The target was TsaE, a tRNA threonylcarbamoyladenosine biosynthesis protein from Deinococci.

Target sequence: MLLKHLEDTRSVAHRLAQSLPEGALVLLTGPMGAGKTTLVQFIAQALGFQGEVTSPTYTLIHEYPSPQGLIVHIDAYRMANQEELFNLGLEDYLPEARLVLIEWGKPEVFPDSLEIRLTPTEDGRRLEIIPHGHAPLPKLA

Starting minibinder sequence: MLVRFQGPEISHIVALPDSLRLLSRRVDGVTVRLDVDAETLEVDGRRFRLVRQRSGRLDVSPPFASDEAARRAAEALARR

All structures and effects on binding described here were computed, and none was measured.

The first variant changed binder Leu2 to Ile and His12 to Tyr. Leu2, on the first strand, rested against target Leu88, and His12, on the second strand, lay against target His62. The variant was predicted to bind about as well as the starting design, which remained the reference. Both new side chains kept the same partners, while binder Ala78 lost contact with target Tyr58. Either both mutations were tolerated or their effects cancelled.

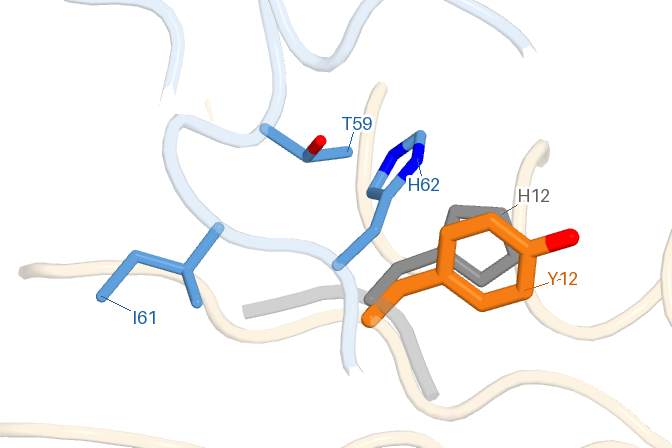
Binder His12 to Tyr near target Thr59, Ile61 and His62, with the old side chain in gray, the new one in orange and target residues in blue. These views use one predicted model apiece and draw its polar contacts as dashes; the text goes by what most predictions agree on, which may be fewer bonds.

Binder Ile10, a loop residue nestled against target Phe49, His62 and Tyr64, was changed to Leu. The mutation was predicted to destabilize the complex and was dropped. The variant could not be placed reliably on the target, so its contacts were unknown. Since Leu matches Ile in size but branches farther from the backbone, this site was probably sensitive to shape.

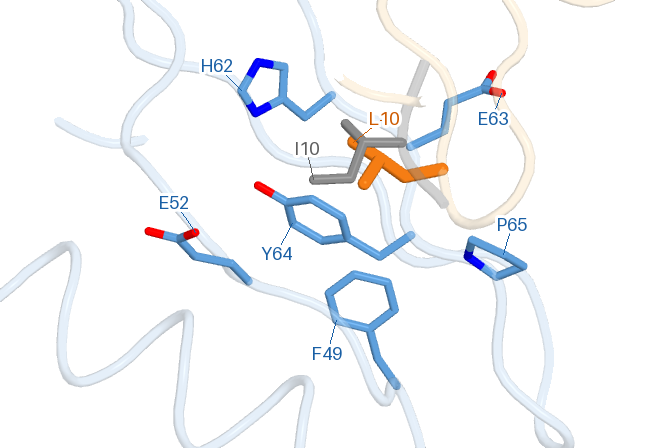
Binder Ile10 to Leu, with target Phe49, His62 and Tyr64 among its neighbors.

Another variant combined binder Ile13 to Val with Glu68 to Ala. Ile13, on the second strand, formed backbone hydrogen bonds with target Leu60 and Ile61 and leaned on Ile61 and Glu63. Glu68, in the binder's helix, had no consistent partner. Predicted binding was essentially unchanged, and neither mutation was kept. Val13 preserved the packing and the bond to Ile61, though not the one to Leu60, and Ala68 also lacked a steady contact. A smaller hydrophobic side chain branched at the beta carbon, a shape that suits strands, appeared sufficient at position 13.

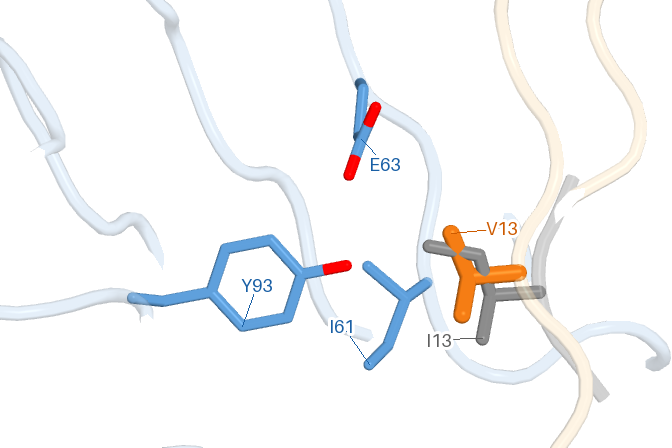
Binder Ile13 to Val beside target Ile61, Glu63 and Tyr93.

In the binder's helix, Glu75, which lay against target Tyr58, was shortened to Asp. This brought neither a predicted gain nor a loss, and the reference stood. Asp75 only grazed target Thr57 and Thr59, suggesting that this position's contact with Tyr58 was dispensable.

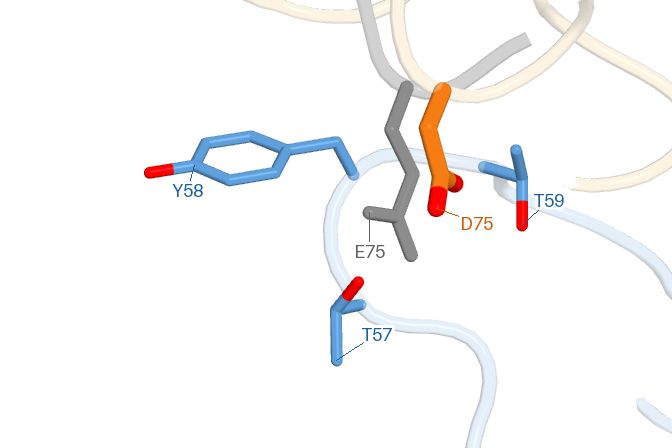
Binder Glu75 to Asp near target Thr57, Tyr58 and Thr59.

Binder Ile13 to Met revisited the strand residue that sat against target Ile61 and Glu63. This variant was expected to be a weaker binder and was set aside. No dependable bound arrangement emerged. Met is hydrophobic but flexible and unbranched, so it may have supported the strand pairing less well than Ile or Val.

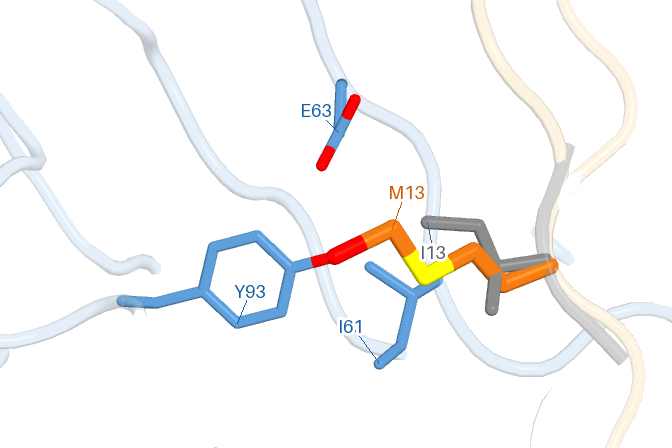
Binder Ile13 to Met beside target Ile61, Glu63 and Tyr93.

Binder Arg4 to Lys was then paired with Ile10 to Phe. Arg4, on the first strand, formed a salt bridge with target Glu63, while Ile10 touched target Phe49, His62 and Tyr64. The pair was predicted to bind worse and was discarded. The binder's position on the target became uncertain. Lys might have made a poorer salt bridge, or Phe might have crowded the aromatic patch, but the two effects could not be separated.

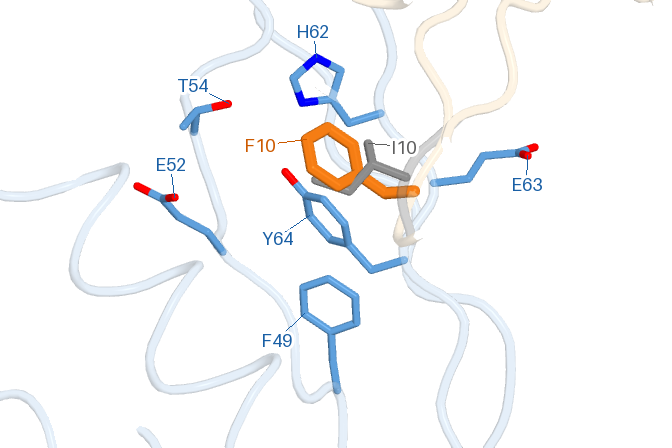
Binder Ile10 to Phe among target residues including Phe49, His62 and Tyr64.

Binder Ile13, with its backbone bonds to the target and its packing against target Ile61 and Glu63, was next changed to Thr. The result was a predicted loss, so Ile stayed. The modelled complex was too uncertain to show contacts. Thr resembles the tolerated Val but has a hydroxyl in place of a methyl group, which suggested that the position needed a nonpolar surface as well as branching.

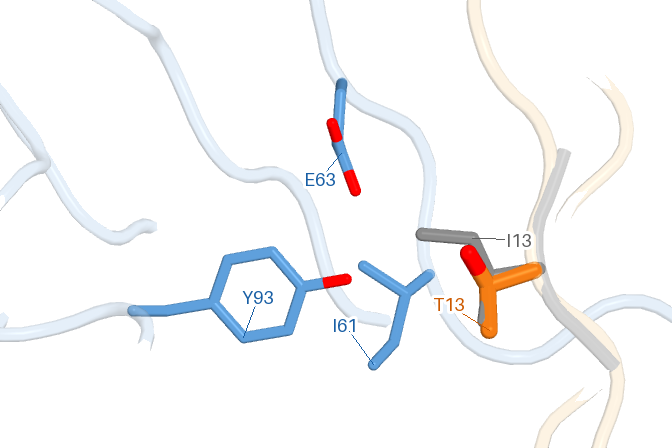
Binder Ile13 to Thr beside target Ile61, Glu63 and Tyr93.

Binder His12 to Phe altered the ring that lay against target His62. It was predicted to stabilize the complex, and this variant became the reference. Phe12 had the same partner, so the benefit probably came from a larger, less polar ring fitting better there. Tyr had shown no such benefit, perhaps because of its hydroxyl or the accompanying mutation at position 2.

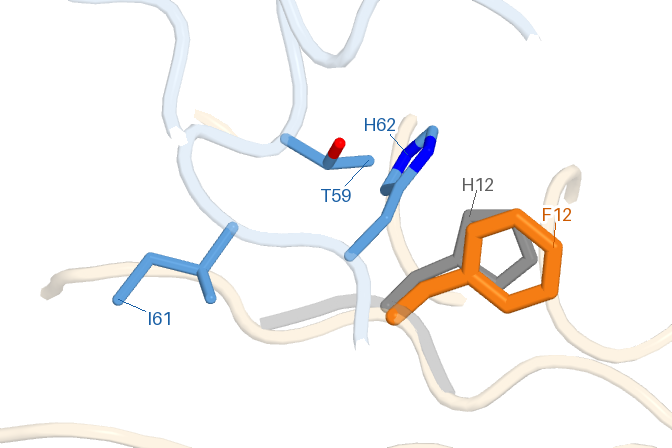
Binder His12 to Phe near target Thr59, Ile61 and His62.

With Phe12 in place, binder Ser11 was changed to His. Ser11, on the second strand, touched target Glu63 and paired with it through a backbone hydrogen bond. The variant was expected to be a stronger binder and took over as the reference. His11 retained those interactions and added a side-chain hydrogen bond to Glu63, a plausible source of the gain.

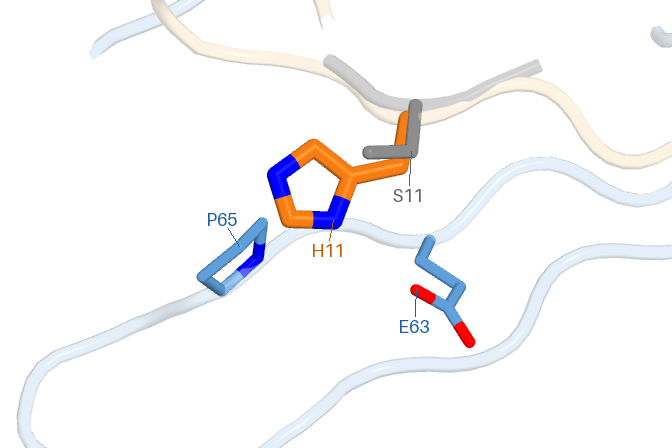
Binder Ser11 to His beside target Glu63 and Pro65.

The next variant changed binder Ile10 to Pro and His11 to Ala. Ile10 had contacted target Phe49, His62 and Tyr64, and His11 had bonded to target Glu63 through both backbone and side chain. The combination was predicted to bind better, and both mutations entered the reference. Pro10 sat against Phe49 and Tyr64 but no longer His62. Ala11 kept the backbone bond and packing with Glu63 while giving up the side-chain bond, and binder Arg71, in the helix, reached target Thr54. Proline may have stiffened the loop in a suitable shape, although neither mutation was tested alone.

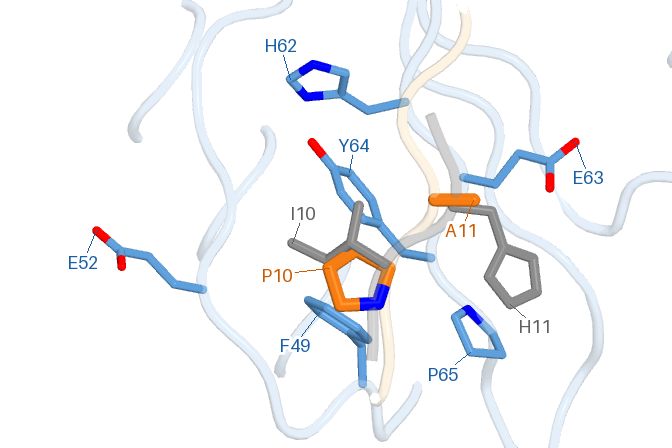
Binder Ile10 to Pro and His11 to Ala, with target residues including Phe49, Glu63 and Tyr64.

Binder Glu75, which by now only brushed target Ser55 and Thr59, was changed to Gln. A large predicted loss followed, and Glu was retained. Gln75 made marginal contact with Thr59, and binder Ala78 met target Tyr58, neither of which explained the result. Because Asp had been tolerated in the starting design, the negative charge may have been what mattered.

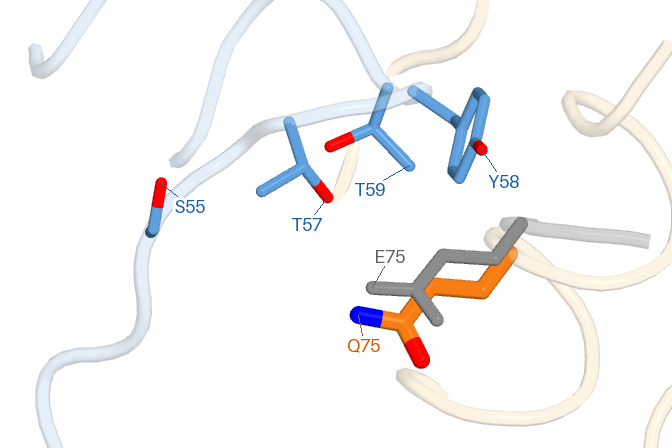
Binder Glu75 to Gln near target Ser55, Thr57, Tyr58 and Thr59.

Binder Ala11 to Ser restored the starting residue at the position paired with target Glu63. Predicted binding stayed about level, and the reference kept Ala. Ser11 held the backbone bond without the packing, while binder Arg57 formed a salt bridge with Glu63. Either small residue seemed acceptable next to Pro10.

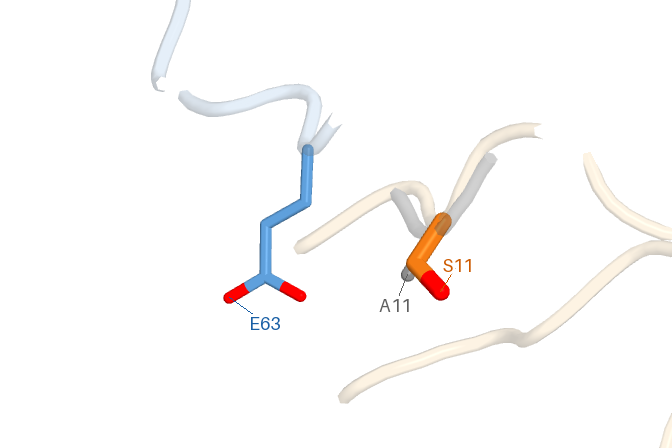
Binder Ala11 to Ser beside target Glu63.

Binder Phe12 to Leu put an aliphatic side chain where the ring had met target His62. This variant was expected to be a much weaker binder and was not kept. Leu12 still touched His62, but binder Pro10 parted from target Phe49 and binder Arg71 from target Thr54. New contacts from binder Arg57 to target Glu63 and binder Ala78 to target Tyr58 evidently did not compensate. A flat aromatic ring probably seated this region in a way that hydrophobicity alone could not.

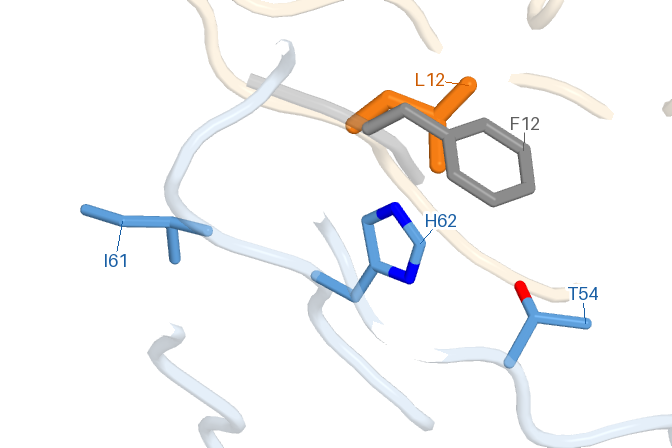
Binder Phe12 to Leu near target Thr54, Ile61 and His62.

Binder Leu2 to Ile, at the contact with target Leu88, was now tried alone. It was predicted to destabilize the complex, so Leu remained. Ile2 still reached Leu88, binder Ile13 regained its backbone bond to target Leu60, and binder Ala78 and Arg79 touched target Tyr58. These contacts did not account for the loss. Leu may simply have fitted better, with Tyr12 possibly masking the cost in the first variant.

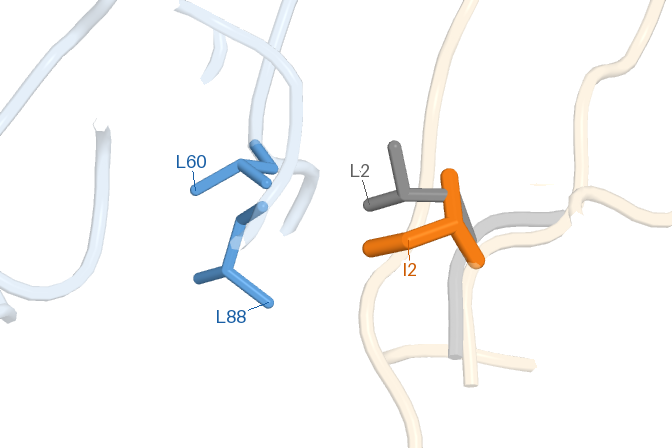
Binder Leu2 to Ile near target Leu60 and Leu88.

Binder Pro10, resting on target Phe49 and Tyr64, was changed to Lys. The variant was predicted to bind worse, leaving the reference unchanged. Lys10 kept both partners and added a hydrogen bond to the backbone of target Glu52, but binder Glu9 lost contact with Phe49 and binder Arg71 with target Thr54. A more flexible loop, or a charge beside the aromatic patch, may have outweighed the new bond.

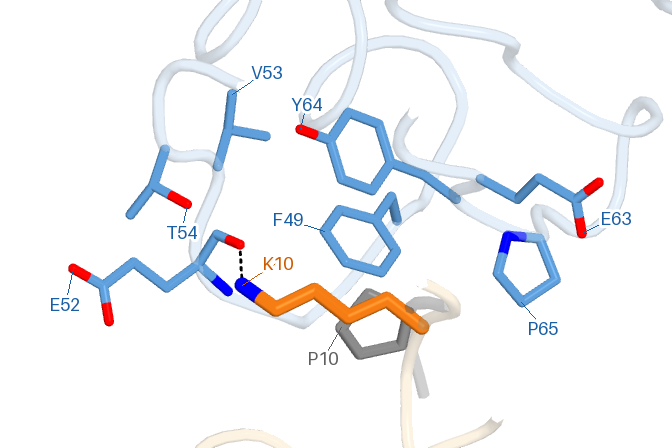
Binder Pro10 to Lys, with target residues including Phe49, Glu52 and Tyr64.

Binder Ala11, which touched target Glu63 and bonded to its backbone, was changed to Tyr. This was predicted to destabilize the complex severely and was rejected. Tyr11 kept those interactions and also reached target Pro65, so the contacts gave no clear cause. Its bulk may have strained the adjoining loop. The favorable His at this position had been smaller, had bonded to Glu63 through its side chain, and had sat next to Ile10 rather than Pro.

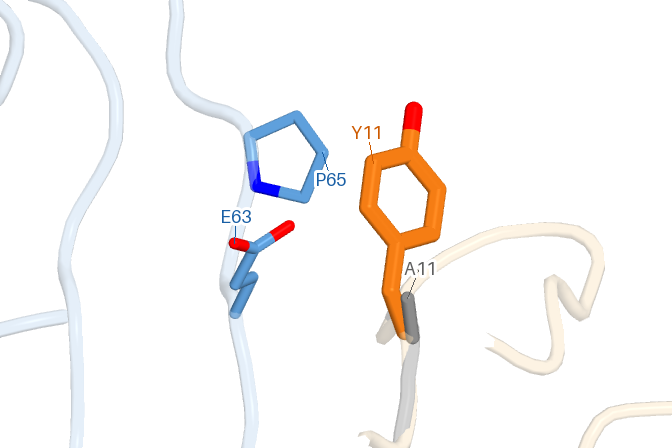
Binder Ala11 to Tyr beside target Glu63 and Pro65.

The best design overall carried Ile10 to Pro, Ser11 to Ala and His12 to Phe. It was predicted to bind far better than the starting design, and its interface was modelled with confidence.

Final sequence: MLVRFQGPEPAFIVALPDSLRLLSRRVDGVTVRLDVDAETLEVDGRRFRLVRQRSGRLDVSPPFASDEAARRAAEALARR

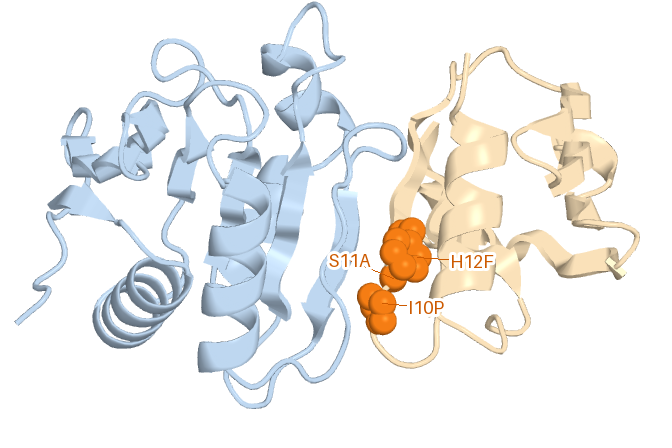
The whole final complex, with the target in pale blue, the binder in pale orange and side chains that differ from the start as orange spheres.

The predictions favored a binder whose second strand paired with the target's strand, through backbone bonds from binder positions 11 and 13 to target Glu63 and Ile61. They preferred an aromatic ring, best Phe, at position 12 against target His62, and a nonpolar beta-branched residue, Ile or Val, at 13. Pro at 10, against target Phe49 and Tyr64, did well together with Ala or Ser at 11, while His at 11 helped alongside Ile10. Leu was preferred at position 2 against target Leu88, as was an acidic residue at 75 despite its slight contact. The final interface also joined binder Arg4, Glu9, Val14 and Arg71 to target Glu63, Phe49, Thr59 and Thr54, respectively, though their individual contributions went untested.

The predictions disfavored Leu or Lys at binder position 10, Phe there combined with Lys4, Met or Thr at 13, and Ile alone at 2. The largest predicted losses came from Tyr at 11, Leu at 12 and Gln at 75. Several weaker variants gained contacts, so side-chain shape and chemistry appeared to matter more than touching more of the target.